Substitutions in a nanobody against a bacterial Nudix hydrolase domain-containing protein

We start with a nanobody that sits with all three CDR loops against a helix of its target, a bacterial Nudix hydrolase domain-containing protein, and against the loops at either end of that helix.

The target sequence is: MDCSFNTAEGRFNFRVGAIILHNDMLLMVRNSRDPYYYSVGGRVKMNESIEAAVIREVFEETRIVYEIDRLAFIHENFFTLHTNGQRYHELSFFFYMKPSNRTNFVGGSFTQDGIEESLEWLPLSDLVNLKVYPQFFASELLKPVAEIKHFVTFE

The starting nanobody is: QVQLQESGGGLVQPGGSLRLSCAASGFIPNELLASWVRQAPGEGREWVSSIISVTGGTYYADSVKGRFTIARDNVKNTLYLLMDSLKSDDTAVYYCARLSVSNLRIHYSWGQGTQVTVSS

Structure prediction before any mutation:
């Protein structure tokens, strides 16, 4: 059961995301329907810590147990879905993961609706020219960061 | 400290079946997943199967998909691997592992292993 739910005032989504790097390449997810990239991750389960959630989500996508390096970003995103007017209050935690010796995975998964997803390694320098979510990855992942950053966005 | 003990290995003919068990001596707090891993002579450890603690989701290596089934009995605190249609390539020592996470660190508990030999 996801720790995400609808209310009369909008939908709350509680998510985690993983930042997995190899030789200046970032691991991202793309589904076969939509031509944009999003972080490896997903919704936190009820009674699941965000540490456990991010390791689980990465394992589900890659079949590899990655260790956490550090928490990097906390993101609050407030948006309205254009297609149906649904208001969203989204809270996301992003973790750098420690590198793995295994980088050769041919992973595929499917969304709950059966849409095929794939993993791709993208050069960090290319992110500015791509549709990536969260959008701040394109700039923030190029910066030296020693502390957790908190972002609030309204769309 | 939790101790893990595998059992159920042995000698079996190709096409045969075995059920491996892995009993835990106690509760594992904040458990993330439980796994079976195998090691053939002269090779590294190969992941076989995992079950996610919070969802019960099961995952298999391509080499065993459709032949092996991972299962968990929370009352007995025991992990199982049901192996059908065994092949000579399945010959290995099978280890169970239980993984938990706290304070950004993964903690592994490993069993001692049980030998599976598939030979005519």
């Amino acid at each position: 059961m996801d720790c995400s739910f609808n209310t009369a005032e909008g939908r709350f989504n509680f998510r985690v995301g993983a930042i997995i790097l190899h030789n200046d390449m970032l691991l991202m997810v793309r589904n076969s329907r939509d031509p944009y990239y999003y972080s490896v991750g997903g919704r936190v389960k009820m009674n699941e810590s965000i540490e456990a959630a991010v390791i689980r989500e990465v394992f589900e996508e890659t079949r590899i147990v990655y260790e956490i390096d550090r928490l990097a970003f906390i993101h609050e995103n407030f948006f309205t879905l254009h297609t149906n007017g649904q208001r969203y209050h989204e809270l996301s935690f992003f973790f750098y993961m420690k590198p793995s010796n295994r980088t050769n995975f041919v992973g595929g998964s499917f969304t709950q609706d059966g849409i095929e997803e794939s993993l791709e390694w993208l050069p960090l320098s290319d992110l500015v020219n791509l549709k990536v979510y969260p959008q701040f990855f394109a700039s923030e992942l190029l910066k030296p960061v020693a502390e957790i950053k908190h972002f609030v966005t309204f769309e | 400290q939790v101790q893990l003990q595998e059992s159920g290995g042995g000698l079996v003919q190709p096409g045969g079946s075995l059920r491996l068990s892995c009993a835990a001596s106690g509760f594992i707090p904040n458990e993330l997943l439980a796994s079976w891993v195998r090691q053939a002579p002269g090779e590294g450890r190969e992941w076989v199967s995992s079950i996610i603690s919070v969802t019960g989701g099961t995952y298999y290596a391509d080499s065993v998909k459709g032949r092996f089934t991972i299962a968990r009995d929370n009352v007995k605190n025991t992990l199982y691997l049901l192996m059908d249609s065994l092949k000579s390539d399945d010959t290995a020592v099978y280890y169970c592992a239980r993984l938990s996470v706290s304070n950004l660190r993964i903690h592994y508990s490993w069993g001692q292993g049980t030998q599976v030999t598939v030979s005519s």

All structures and outcomes here come from computation, not from experiment. Numbering runs sequentially along each chain and follows no antibody scheme.

Binder residues L33, W47, S50, I52 and Y59 gather around the target's F59. Further along the helix, binder L32 and V101 cover target A52 and I55. CDR3 makes backbone hydrogen bonds to target E51 and reaches target V65, E67 and I68, while CDR2 rests against target K45. Each variant is made from the best design so far, which we call the parent, and compared with it.

1. For the variant with S to Y at position 102 and R to W at position 105, predicted binding deteriorates sharply. In the parent's CDR3, S102 only grazes target E51, and R105 has no lasting partner. With two bulky aromatics there, the nanobody cannot be placed reliably, so the contacts do not explain the loss. The parent stays.

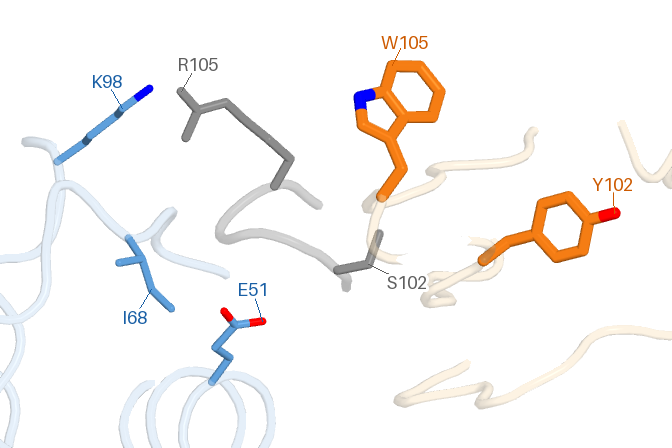
S to Y at 102 and R to W at 105 are laid onto the parent's pose near target E51, I68 and K98, with old side chains gray, new ones orange and target residues blue. In every panel, a dashed line is a polar contact in that particular model; the discussion ignores those that don't recur across predictions.

2. The variant with I to Y at position 52 and I to L at position 106 is one to drop, as it is predicted to bind worse. Binder I52 lies against target R56 and F59, and binder I106 against target I55 and E67. No dependable pose emerges for the variant. Tyrosine may be too large, or leucine may branch in an awkward place, but we cannot separate the two.

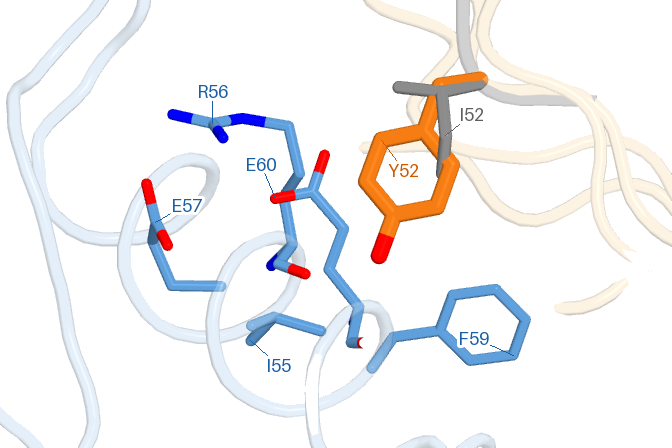
I to Y at 52 is laid onto the parent's pose beside target I55, R56, F59 and E60.

3. The binder with N to F at position 30 and L to F at position 33 is expected to bind more avidly than the parent. In CDR1, L33 touches only target F59, whereas F33 also reaches target I55 and V65. Position 30 has no steady partner before or after, and binder L32 loses target R56. A ring filling out a hydrophobic patch is the likely explanation, though neither substitution is tested alone. We carry both forward.

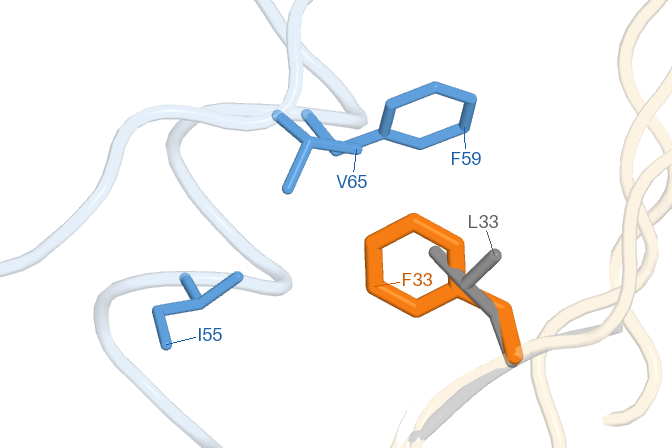
L to F at 33 is shown with target I55, F59 and V65.

4. With L to S at position 32 and S to N at position 50, the predicted affinity falls. Binder L32 covers target A52 and I55, while the small, polar serine hardly reaches A52. Binder N50 still meets target F59, but binder L99 loses target V65. Reduced hydrophobic cover is a plausible cause, although the asparagine may contribute. We keep the parent.

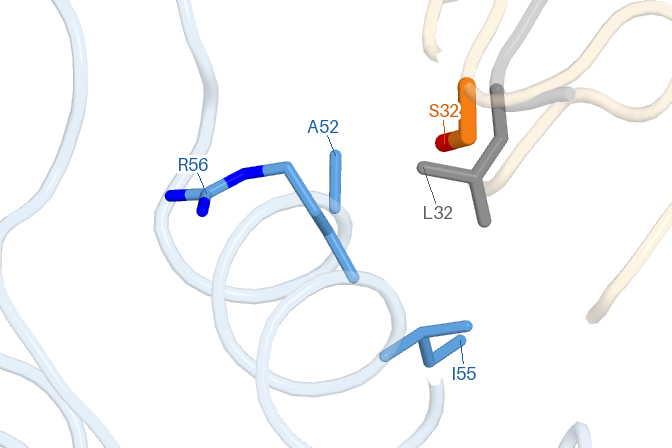
L to S at 32 is shown with target A52, I55 and R56.

5. The variant with N to G at position 103 is predicted to bind about as strongly as the parent. Binder positions 103 and 104 both lose their backbone hydrogen bonds to target E51, and binder V101 and L104 stop packing against it. That so much can go at no clear cost suggests that this hold on E51 adds little. The glycine is not adopted.

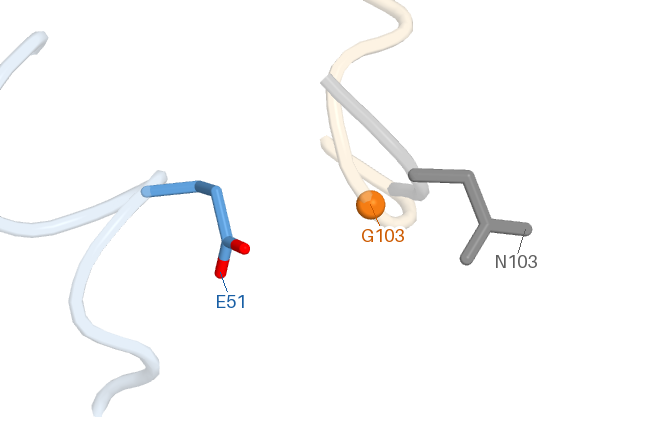
N to G at 103 is shown with target E51.

6. Next comes S to K at position 102, and the computed verdict is neutral. We might expect a lysine to pair with target E51, but like the serine it only brushes that residue, and no salt bridge forms. Being near an opposite charge is apparently not enough. The parent keeps its serine.

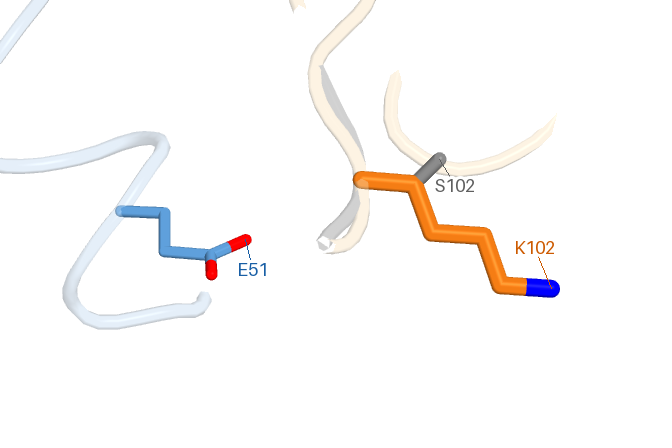
S to K at 102 is shown with target E51.

7. For the variant with F to L at position 33 and I to L at position 106, modelled binding deteriorates. Binder position 33 keeps target F59 but gives up I55 and V65, while position 106 keeps target E67 but also gives up I55. Binder W47 loses target F59 as well. This fits the idea that the hydrophobic patch needs covering, though either substitution could be responsible. We take neither.

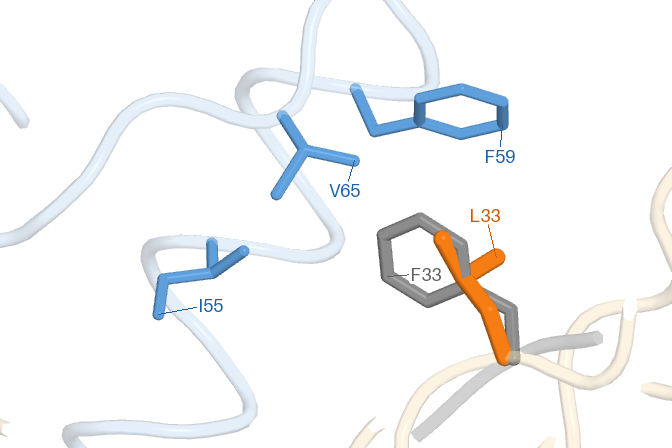
F to L at 33 is shown with target I55, F59 and V65.

8. The variant with L to D at position 32 and I to N at position 52 is one to discard, with far worse predicted binding. In the parent, L32 sits on target A52 and I55, and I52 on target R56 and E60. The variant finds no convincing placement. Burying charged or polar groups means stripping away their water, which may be the cost here.

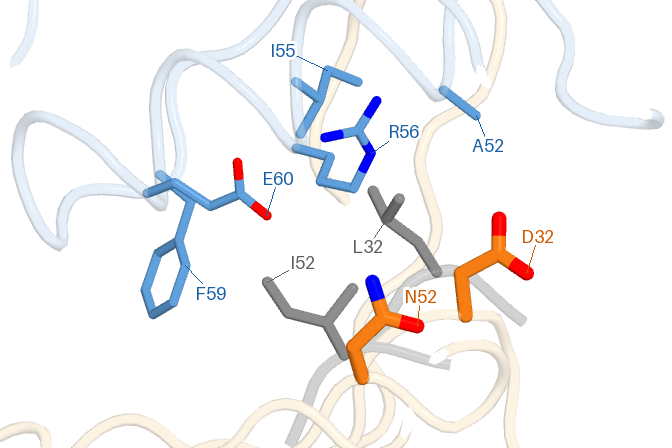
L to D at 32 and I to N at 52 are laid onto the parent's pose near target A52, I55, R56, F59 and E60.

9. The binder with L to V at position 32 is predicted to bind more avidly than the parent. Valine keeps target A52 and I55 and adds R56. Its neighbors adjust: binder F30 gains target S49, while binder F33, W47 and L104 lose packing on target I55, F59 and E51, respectively. This single substitution earns the credit, perhaps because a shorter, beta-branched side chain sits more snugly against the helix. It becomes part of the parent.

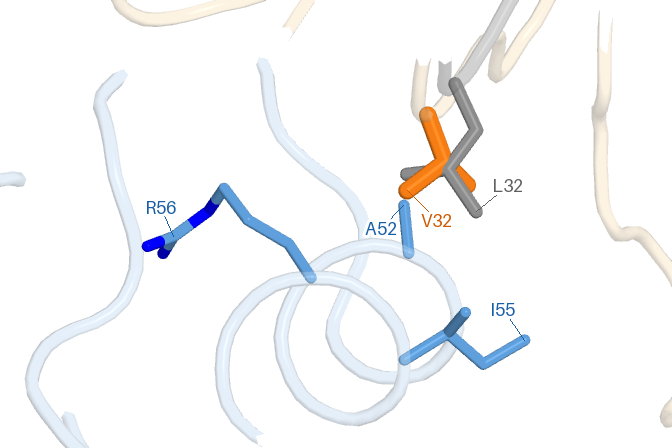
L to V at 32 is shown with target A52, I55 and R56.

10. With V to D at position 54 and I to K at position 106, the modelled affinity falls steeply. Binder V54 rests against target K45 and E48, and binder I106 against target I55 and E67. Each new charge could find an opposite one, but aspartate might also repel E48, and lysine would bring a charge next to the hydrophobic I55. Without a trustworthy pose, these remain guesses. The parent stands.

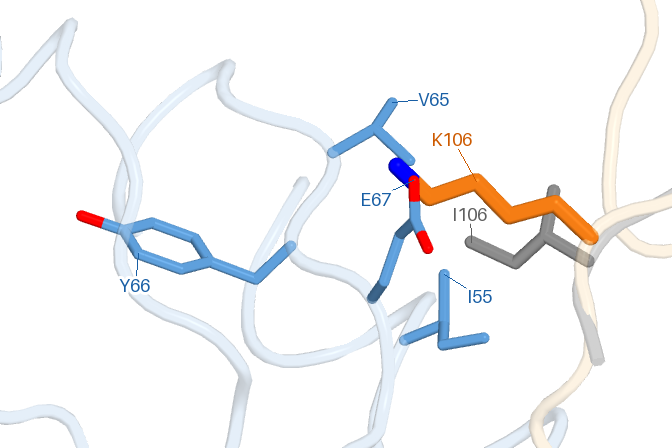
I to K at 106 is laid onto the parent's pose beside target I55, V65, Y66 and E67.

11. The variant with T to D at position 55 is predicted to bind more strongly. In CDR2, T55 only skims target K45 and E60, whereas the aspartate packs against K45 and forms a salt bridge with it. That attraction seems to outweigh the nearby negative charge of target E60. Elsewhere, binder W47 regains target F59 and binder F30 leaves target S49. We carry D55 forward.

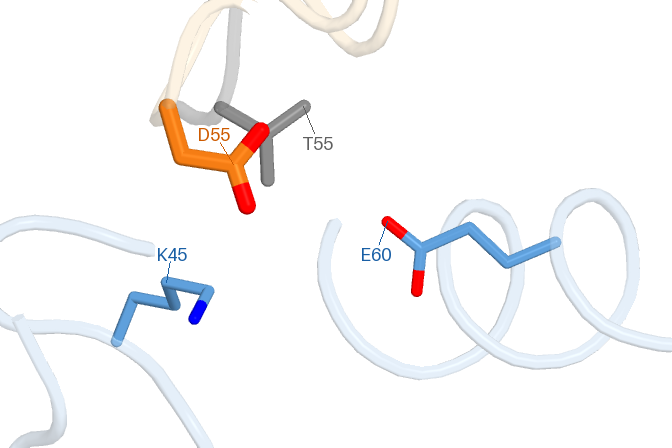
T to D at 55 is shown with target K45 and E60.

12. Now we have V to S at position 54 and D to T at position 55, and the computed verdict is a loss. Both new residues touch target K45, and the serine adds hydrogen bonds to target E48 and R56, but the salt bridge is gone. Since the aspartate helps on its own, its removal probably accounts for at least part of the loss, and the new hydrogen bonds do not appear to compensate. We keep the parent.

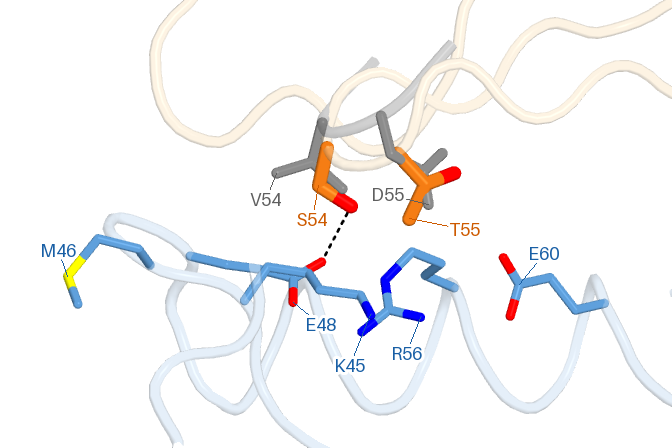
V to S at 54 and D to T at 55 are shown with target K45, E48, R56 and E60.

13. For the variant with V to A at position 32 and S to Y at position 50, predicted binding deteriorates severely. Binder V32 spans target A52, I55 and R56, while alanine scarcely reaches A52. Binder Y50 meets target F59 and V65, and binder F33 gains target I55 and R56, but binder W47, Y59 and L99 each lose a partner. The alanine may leave a gap, the tyrosine may crowd its neighbors, or both. Neither is retained.

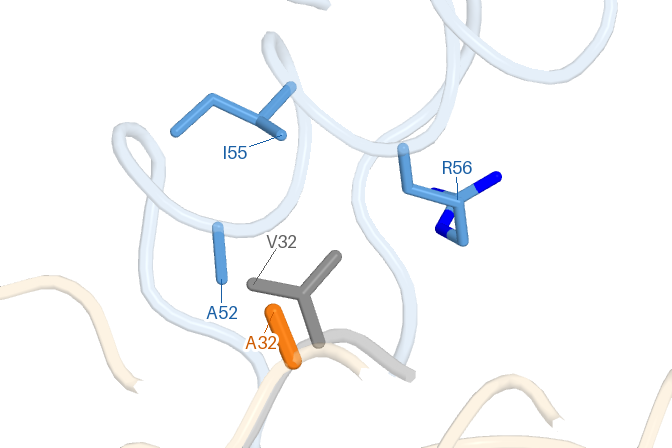
V to A at 32 is shown with target A52, I55 and R56.

14. The variant with L to F at position 99 is one to drop, as it is expected to bind worse. In CDR3, L99 leans on target V65, but the phenylalanine finds no stable contact. Both are hydrophobic, so shape seems to matter here, and the rigid ring may not fit where leucine does.

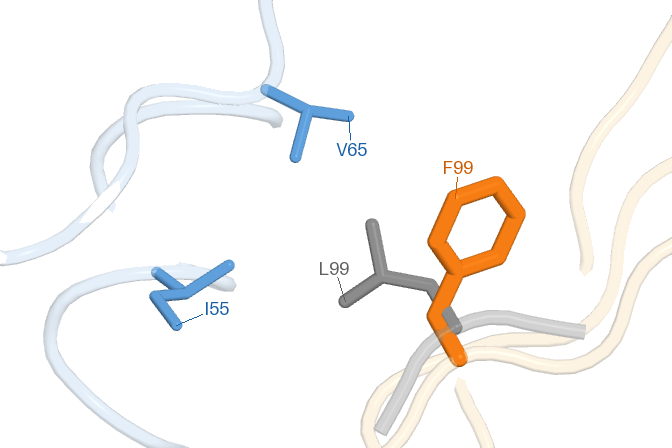
L to F at 99 is shown with target I55 and V65.

15. The binder with F to N at position 30 and S to I at position 50 is expected to bind more avidly than the parent. Binder F30 has no steady partner, while N30 now hydrogen bonds to target S49. Binder I50 meets target F59 as serine does, but offers it a nonpolar surface. Either could supply the gain, which comes even though binder F33 and W47 lose target F59 and binder N103 loses its hydrogen bond to target E51. Both go forward.

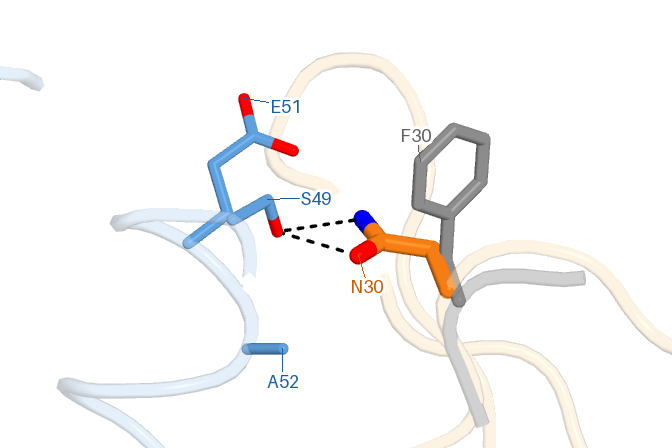
F to N at 30 is shown with target S49, E51 and A52.

16. With I to D at position 50, the predicted affinity stays about where it is. The aspartate still touches target F59 and adds a salt bridge to target R63, while binder F33 replaces binder Y59 against F59. The charge pair may just repay the cost of putting a carboxylate beside an aromatic ring. The parent keeps I50.

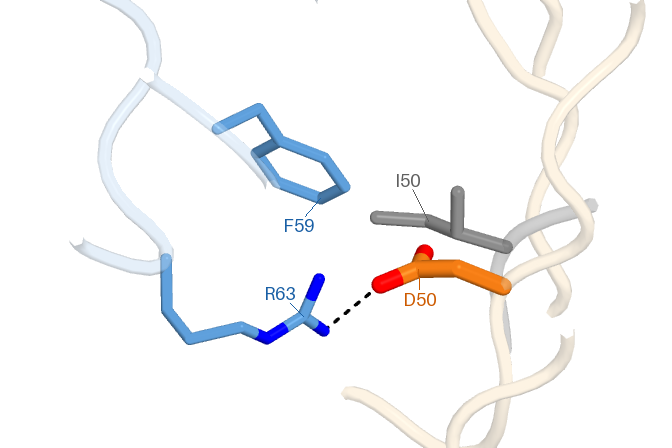
I to D at 50 is shown with target F59 and R63.

17. The variant with L to R at position 104 is expected to bind about as strongly as the parent. Arginine keeps the backbone hydrogen bond to target E51 and the contact with target I68. It trades packing on E51 for a hydrogen bond to the backbone of target D69, apparently an even exchange. The leucine stays.

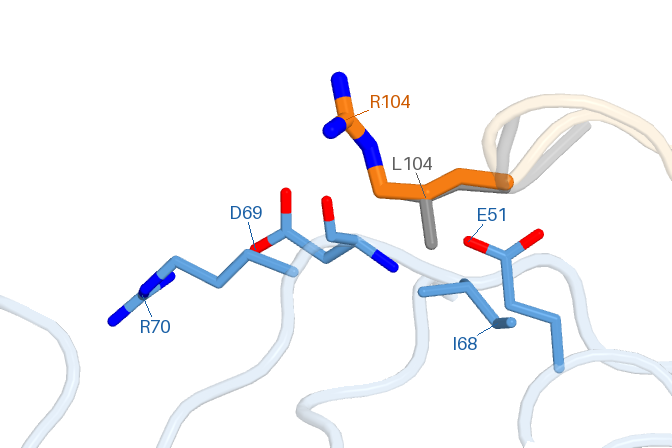
L to R at 104 is shown with target E51, I68, D69 and R70, with the parent laid onto the variant's pose.

The best design overall is variant 15, which has a confidently modelled interface and is predicted to bind far better than the start. It differs from the start by V32, F33, I50 and D55, with position 30 back at asparagine.

Its sequence is: QVQLQESGGGLVQPGGSLRLSCAASGFIPNEVFASWVRQAPGEGREWVSIIISVDGGTYYADSVKGRFTIARDNVKNTLYLLMDSLKSDDTAVYYCARLSVSNLRIHYSWGQGTQVTVSS

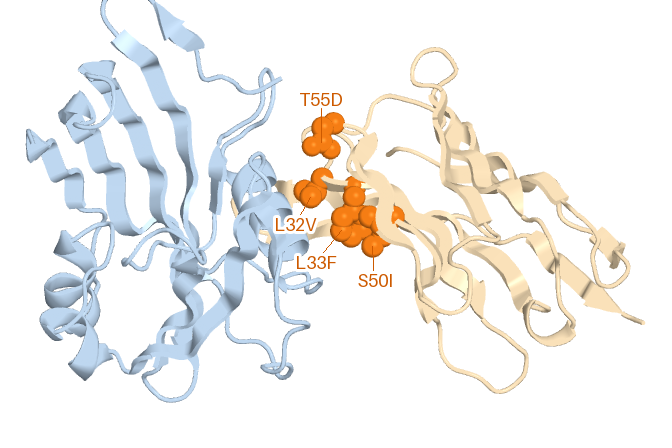
The whole final complex is shown with the target pale blue, the binder pale orange and the side chains that differ from the start as orange spheres.

So what does this target want? The predictions favor well-fitted hydrophobic cover over its A52, I55, F59 and V65. On the binder, that means valine over leucine at 32 and leucine over phenylalanine at 99, both tested alone. Paired substitutions also point to phenylalanine at 33, valine at 54 and isoleucine at 52 and 106. Position 50 accepts either isoleucine against target F59 or an aspartate that reaches target R63.

Around this core, the predictions favor aspartate at binder position 55, paired with target K45, and are indifferent to the single substitutions tried at 102, 103 and 104. With the caution that these changes come in pairs, they argue against tiny or polar residues at 32, tyrosine at 50, tyrosine or asparagine at 52, new charges at 54 and 106, and bulky aromatics at 102 and 105.